# Binding a Strand Edge on Ribosomal Protein uS5

An exposed β-strand offers a binder backbone hydrogen bonds, but reaching them means accommodating the side chains around it. On small ribosomal subunit protein uS5 from Magnetococcus marinus, acidic, basic and hydrophobic residues sit side by side, so a nanobody must cover nonpolar surface without stranding charges away from water.

Target sequence: MSQREKKNQEAVYESESEFIEKLVAIKRTAKVVKGGSRFNFSAIVVVGDGKGSVGYGLGKAKEVPEAIRKATDQAQKQMIKVEIKDGRTIFHETIGRFGAGNVVLRPASAGTGIIAGGSMRPIFEAIGISDVLAKSTGTSNPHNLIKATFAALQNISPPKRVAAKRGLAAKNVRIRD

Starting nanobody: EVQLVESGGGLVQPGGSLRLSCAASGFDFDIYSWAWYRQAPGKGRELVAGISFSGRTKYADSVKGRFTISRDNAKNTLYLQMNSLRPEDTAVYYCAAQEGHSSFRLSEFDYWGQGTLVTVSS

Here is the predicted structure of the unmutated complex.
Amino acid sequence: MSQREKKNQEAVYESESEFIEKLVAIKRTAKVVKGGSRFNFSAIVVVGDGKGSVGYGLGKAKEVPEAIRKATDQAQKQMIKVEIKDGRTIFHETIGRFGAGNVVLRPASAGTGIIAGGSMRPIFEAIGISDVLAKSTGTSNPHNLIKATFAALQNISPPKRVAAKRGLAAKNVRIRD
Amino acid sequence: EVQLVESGGGLVQPGGSLRLSCAASGFDFDIYSWAWYRQAPGKGRELVAGISFSGRTKYADSVKGRFTISRDNAKNTLYLQMNSLRPEDTAVYYCAAQEGHSSFRLSEFDYWGQGTLVTVSS
């Protein structure tokens, strides 16, 4: 195990690109144990590189900073990569579902901004999407909403992949706002 | 109610050192990202250093290797250790806080201190 291999692993997650963290939720829970009540904290954190990579994590600990650290570490270890159109939006409408959560994402023109509900906005900010329309239905639970949003993002295909899926050449695929 | 109070500014010779402190009261310190900004006379505010709610740091190119940002969550205090000071470091230094994210964009900070003056001259 060489120092070069350790450095390479760290470089894969690299700090030279923009590293974006968003705290989505903190919850405090009480547990009854011998000798009284104990408090646990759970944190949900979204991280991204602002260039199409984004992840989320859940951390639990007796202290808020430790819960945040665990959530951040988890998010970094399970990032997805999404192709971003023109460095600002998505290529086509997409839908994601998890549990009762249903999320619809649509491309938006330059200058529109992120039009999204509370728990979804951090994801787009971290991934580097600046123009998008996002709607959710069915749940307000942040964890399910985040999972549904990630499912929607993973369904995004560049025009070439969409055309191949439909048996069409990519140049004939039109992308609408 | 929240309050940020900077201290530790003063007059120092080139090559000297100063340590700035920012005392934060009324905060749940752990969920904020923190930054030091500075503003020289006639210039805009610029980021000097930031530390995210998860502990990751960021520095302006002009101060890398000379300045160190840190925080002490138990004391609700943010620090900036400034070494090898130069005349161009002369400015009013501000601490700033943003809740729940680490963008470090000037417009996205929710709370600001009053500033502490650092003057570097012989």
């Amino acid at each position: 195990m060489s120092q070069r291999e350790k450095k390479n692993q760290e470089a894969v997650y690299e700090s030279e690109s923009e590293f974006i963290e968003k705290l989505v939720a903190i919850k405090r829970t009480a547990k009854v144990v011998k000798g009284g009540s104990r408090f646990n904290f759970s944190a949900i954190v979204v991280v991204g590189d602002g260039k199409g990579s984004v992840g989320y994590g859940l951390g639990k600990a007796k202290e808020v900073p430790e819960a945040i650290r665990k959530a951040t570490d988890q998010a970094q270890k399970q990032m997805i990569k999404v192709e971003i159109k023109d460095g600002r939006t998505i290529f086509h409408e997409t839908i994601g579902r998890f549990g009762a959560g249903n999320v619809v994402l649509r491309p938006a023109s330059a200058g529109t901004g992120i039009i999204a509900g509370g728990s979804m906005r951090p994801i787009f900010e971290a991934i580097g999407i600046s123009d998008v329309l996002a709607k959710s239905t069915g749940t307000s639970n942040p964890h399910n909403l985040i999972k549904a949003t990630f499912a929607a993002l993973q369904n995004i295909s560049p025009p070439k992949r969409v055309a191949a899926k439909r048996g069409l050449a990519a140049k004939n695929v039109r992308i609408r706002d | 109610e929240v309050q940020l109070v900077e201290s530790g500014g003063g007059l120092v010779q080139p090559g000297g050192s100063l340590r700035l402190s920012c005392a934060a009261s009324g905060f749940d310190f752990d969920i904020y990202s923190w930054a030091w900004y500075r503003q020289a006379p006639g210039k805009g505010r610029e980021l000097v250093a930031g530390i995210s709610f998860s502990g990751r740091t960021k520095y302006a190119d002009s101060v890398k290797g000379r300045f160190t940002i840190s925080r002490d969550n138990a004391k609700n205090t943010l620090y900036l250790q400034m070494n090898s000071l130069r005349p161009e470091d002369t400015a009013v230094y501000y601490c700033a806080a943003q809740e729940g994210h680490s963008s470090f964009r000037l417009s996205e900070f929710d709370y600001w201190g009053q500033g502490t003056l650092v003057t570097v001259s012989s």

All structures and effects of sequence changes here are computed, not measured. Numbering is sequential along each chain and follows no antibody scheme.

Initially, binder G100 and S102 in CDR3 pair with the backbone of target L23 and E21. In CDR2, F53 lies between the target's strands and a helix, while S52, S54 and R56 make polar contacts with target E21. In CDR1, D30 and I31 touch target P65 and L23. Each trial modifies the incumbent, the best design so far, and is compared with it.

## The strand and its neighboring helix

Trial 1 substitutes H to D at position 101, and predicted affinity is essentially unchanged. Aspartate keeps histidine's contact with target K22 and adds a salt bridge, whose benefit may be offset by the cost of desolvating the charges. H101 stays.

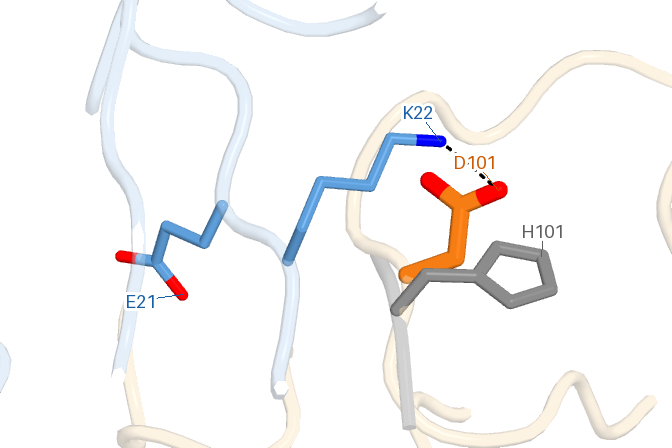
H to D at position 101, with the old side chain gray, the new one orange, and target E21 and K22 blue. These views use one predicted model apiece and draw its polar contacts as dashes; the text counts only contacts that most of the models share.

In trial 2, F to I at position 53 is strongly disfavored by the calculation. Phenylalanine touches target E21, K22, L23, V45 and I68, whereas the variant cannot be placed reliably. A smaller, branched side chain probably cannot span this surface.

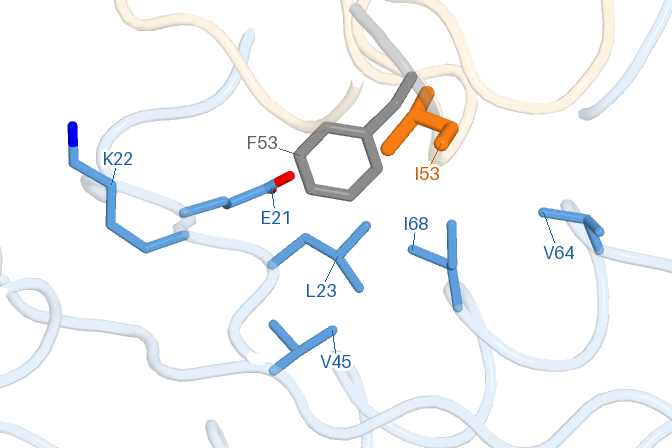
F to I at position 53, among target residues including L23, V45 and I68.

Trial 3, H to N at position 101, is expected to enhance affinity. Asparagine still rests against target K22 and now hydrogen-bonds to it, while binder S102 gains packing with target E21. A compact, neutral amide may fit better here, and this variant becomes the incumbent.

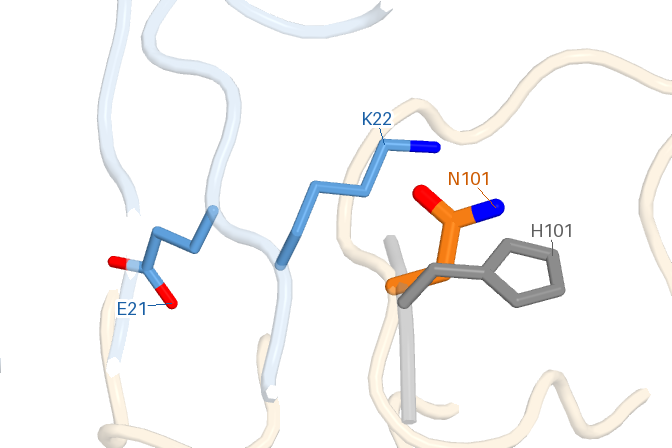
H to N at position 101, beside target E21 and K22.

With S to R at position 103 in trial 4, the modelled interaction holds level. Serine has no steady partner; arginine reaches target I20 and E125, and binder R105 gains a salt bridge to target E18. Repulsion from nearby target K22 may cancel these gains, and the incumbent stands.

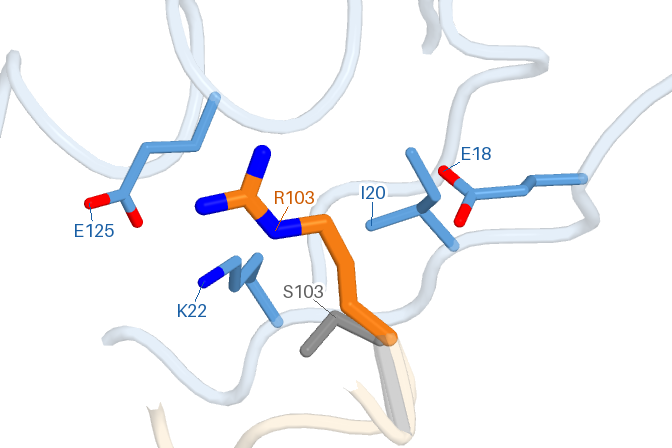
S to R at position 103, with target E18, I20, K22 and E125.

Trial 5 makes S to Y at position 102, and the modelled interaction gets much weaker. Serine lies against target E21 and hydrogen-bonds to its backbone. Tyrosine yields no dependable complex, suggesting that a ring cannot fit where the chains approach so closely.

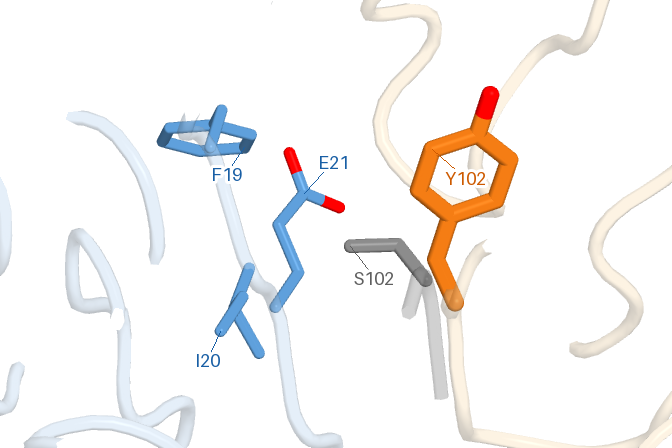
S to Y at position 102, near target F19, I20 and E21.

In trial 6, S to I at position 54 is expected to enhance affinity greatly. Serine hydrogen-bonds to target E21 and touches target T72; isoleucine simply lies against E21. Binder S102 gains a hydrogen bond to E21, and binder D30 reaches target V64. Meanwhile, binder S52 and N101 lose their hydrogen bonds to the target, and F53 loses contact with target V45. Burying more nonpolar surface may outweigh those losses, though the contacts alone do not explain so large a gain. I54 is carried forward.

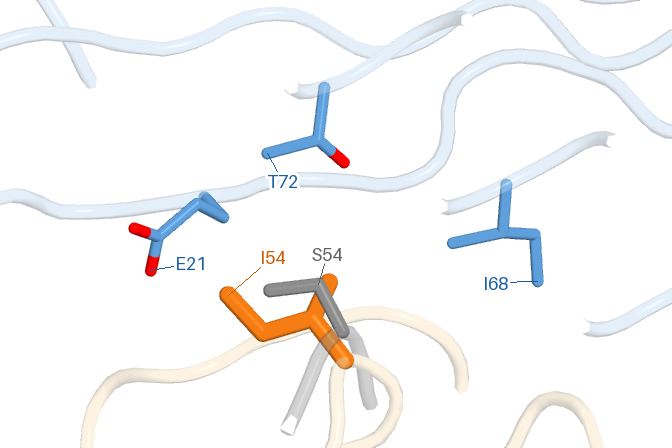
S to I at position 54, with target E21, I68 and T72.

## The loop flanks

Trial 7, T to I at position 57, leaves predicted affinity about the same. Threonine has no consistent contact, and isoleucine only grazes target E14 and S15. Neighboring binder residues pick up contacts with target Y13, S15 and T72, apparently of little value, and T57 remains.

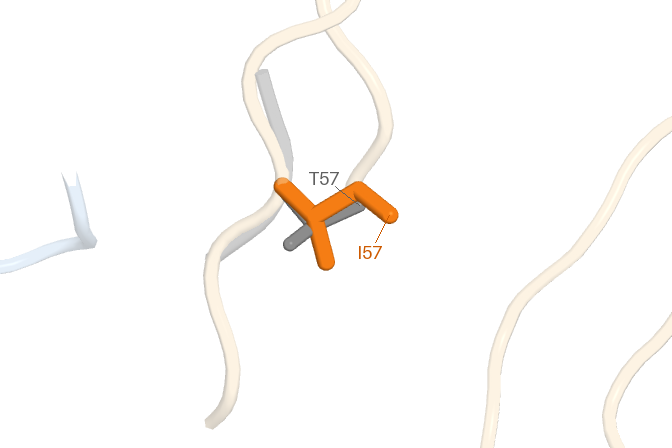
T to I at position 57, with the old binder overlaid on the new pose and no target residue near enough to draw.

The calculation is indifferent to trial 8, S to G at position 107. Neither residue engages the target steadily, which probably explains why the side chain is dispensable. Serine is retained.

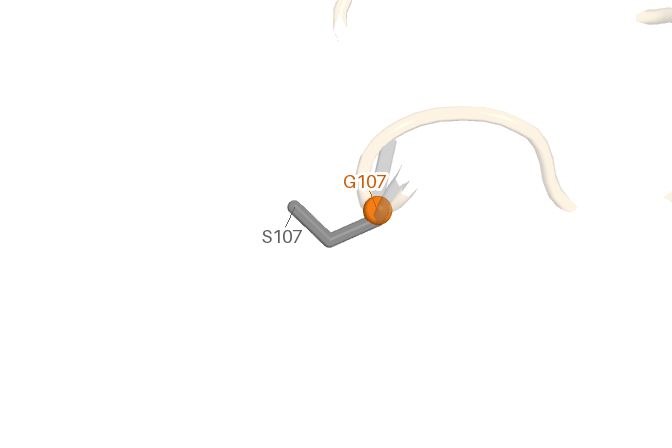
S to G at position 107, with no target residue near enough to draw.

## CDR3 along the strand, CDR1 beside the helix

In trial 9, N to Y at position 101 is expected to reduce affinity sharply. Asparagine sits against target K22, while the tyrosine variant finds no convincing placement. Its bulk may disrupt the backbone pairing on either side.

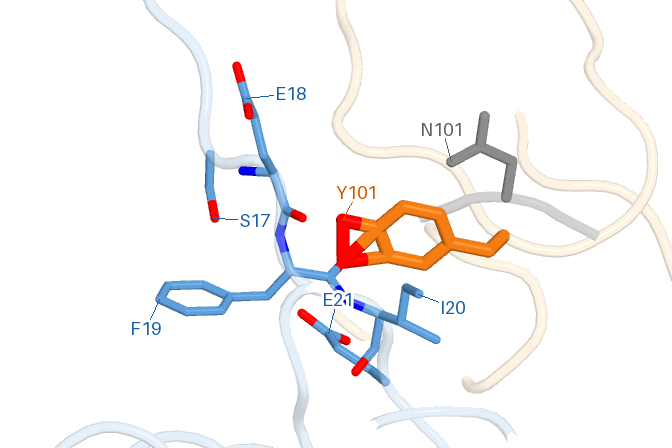
N to Y at position 101, with the old binder overlaid on the new pose, near target S17 through E21.

Trial 10, S to M at position 102, is heavily disfavored by the calculation. Serine now supplements its backbone pairing with a further hydrogen bond to target E21; with methionine, the docking is uncertain. Together with tyrosine, this suggests a need for small size, a hydroxyl, or both.

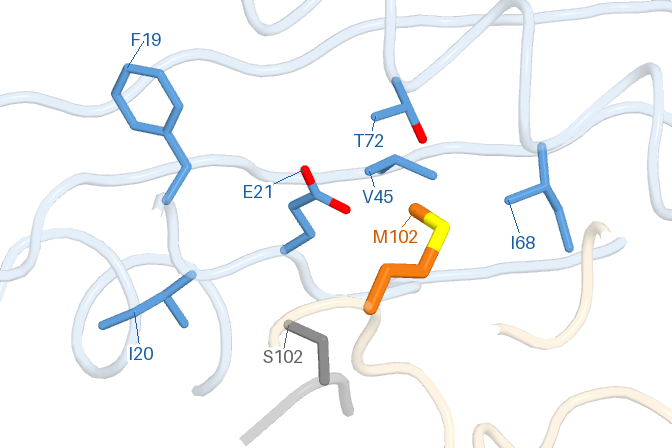
S to M at position 102, with target residues including E21, V45 and I68.

Trial 11 substitutes D to V at position 30, with no appreciable change in predicted affinity. Both residues touch target V64 and P65, so charge seems unimportant here. Added contacts elsewhere, including binder F53 with target V45, bring no net advantage, and D30 stays.

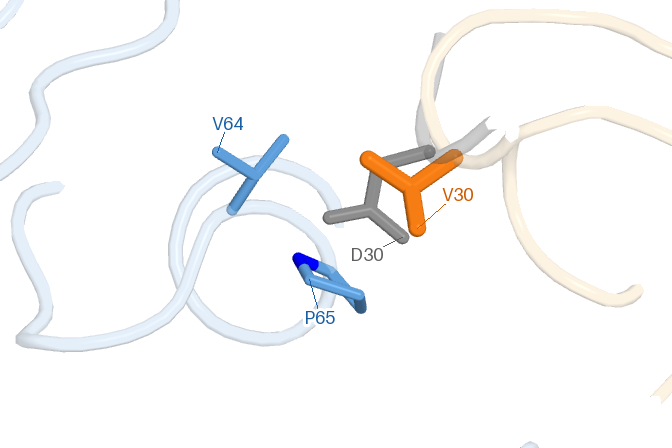
D to V at position 30, with the old binder overlaid on the new pose, beside target V64 and P65.

With G to W at position 100 in trial 12, the modelled interaction becomes far weaker. Glycine pairs with the backbone of target L23, and tryptophan leaves no trustworthy arrangement. The large indole plausibly blocks that close approach.

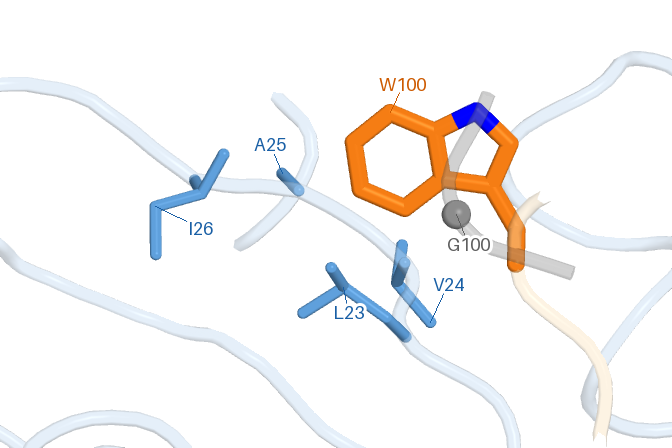
G to W at position 100, alongside target L23 through I26.

Trial 13, I to V at position 31, is neutral in the calculation and is not kept. The incumbent's isoleucine touches target L23 and I26, but valine reaches only L23. New contacts from binder I54 to target I68 and T72 may compensate.

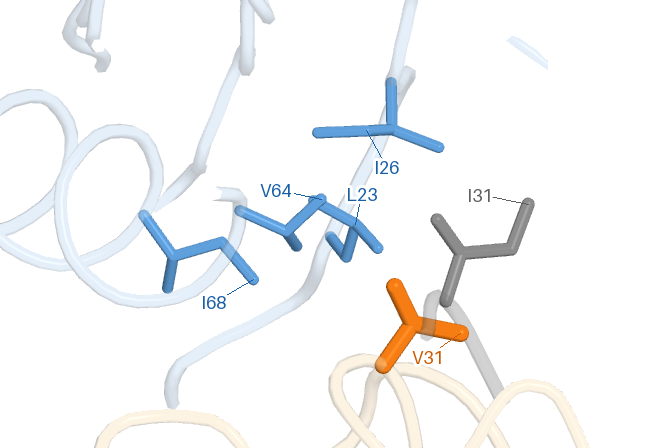
I to V at position 31, with target L23, I26, V64 and I68.

In trial 14, N to H at position 101 is expected to reduce affinity greatly. The restored histidine keeps contact with target K22 and even hydrogen-bonds to it. However, the binder shifts: its D30 leaves target P65 as its I54 meets target I68 and T72. The direction agrees with trial 3, although these contacts do not explain the size.

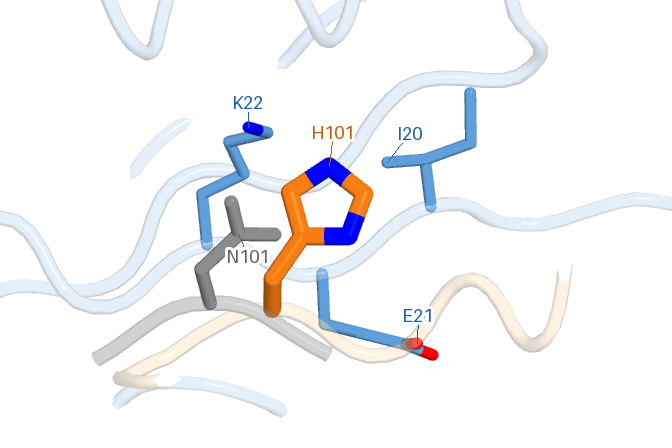
N to H at position 101, near target I20, E21 and K22.

## Hydrophobic surfaces on either side of the strand

Trial 15 makes I to F at position 31, and the modelled interaction weakens greatly. Phenylalanine keeps target I26 but trades L23 for V64, while binder R56 gains a salt bridge to target E14. Since isoleucine and valine both touch L23, that contact may be the important one.

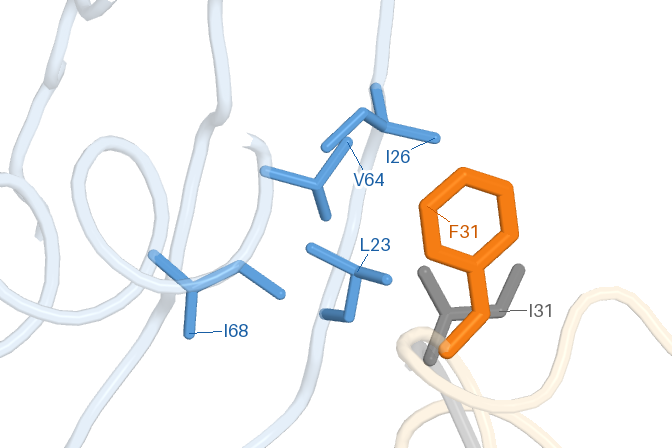
I to F at position 31, with target L23, I26, V64 and I68.

Trial 16, F to Y at position 53, is strongly disfavored by the calculation. Phenylalanine nestles against target E21, K22, L23 and I68, yet adding a hydroxyl leaves the complex poorly defined. That polar group may lack room or a partner.

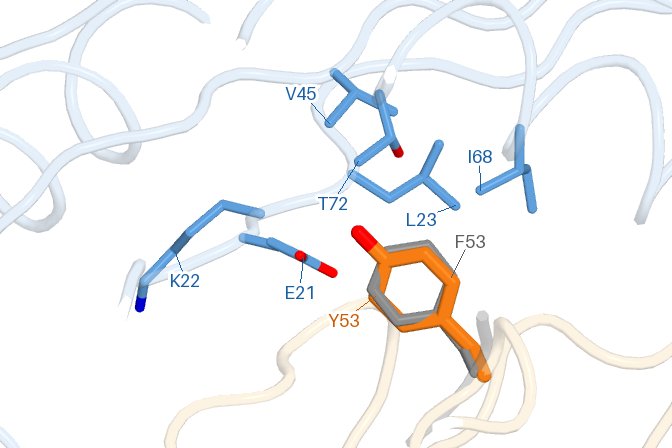
F to Y at position 53, with the old binder overlaid on the new pose, among target residues including L23, V45 and I68.

In trial 17, S to R at position 103 is expected to enhance affinity slightly. Unlike serine, arginine contacts target I20, though it approaches the positive charge of target K22. The same substitution is neutral in trial 4, before I54 is present, and the contacts do not explain the difference. R103 is kept.

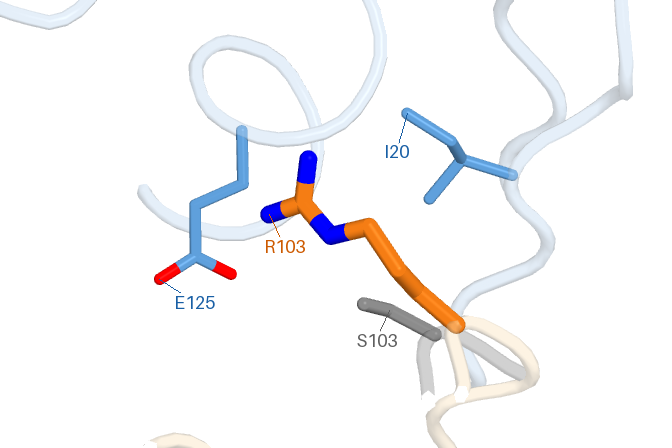
S to R at position 103, with target I20 and E125.

## The whole interface

The best design overall carries S to I at position 54, H to N at position 101 and S to R at position 103. Its interface is confidently predicted, and its modelled interaction is far stronger than that of the start.

Final sequence: EVQLVESGGGLVQPGGSLRLSCAASGFDFDIYSWAWYRQAPGKGRELVAGISFIGRTKYADSVKGRFTISRDNAKNTLYLQMNSLRPEDTAVYYCAAQEGNSRFRLSEFDYWGQGTLVTVSS

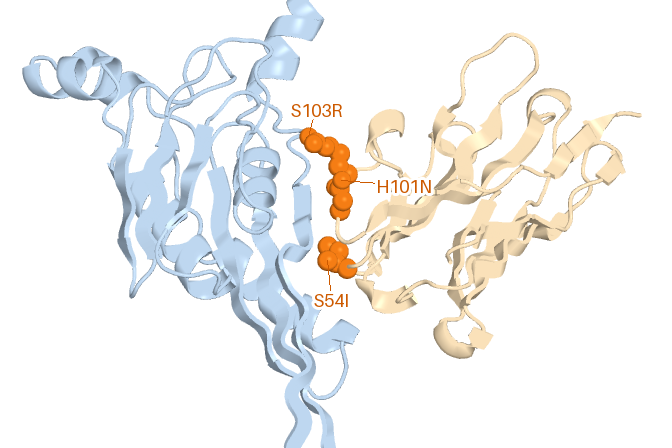
The final complex, with the target pale blue, the binder pale orange and side chains that differ from the start as orange spheres.

The predictions favor a binder whose CDR3 hugs the target strand from E21 to L23, with glycine at position 100, asparagine at 101 and serine at 102. In CDR2, they favor phenylalanine at 53 between strand and helix, and isoleucine over serine at 54. Binder R56 retains a salt bridge to target E21, although no trial tests it.

Binder position 31 suits a branched aliphatic residue touching target L23, and arginine at 103 offers at most a small predicted gain. Positions 30, 57 and 107 tolerate the substitutions tried. The calculations argue against bulky side chains at 100 through 102, phenylalanine at 31, and even conservative replacements of F53.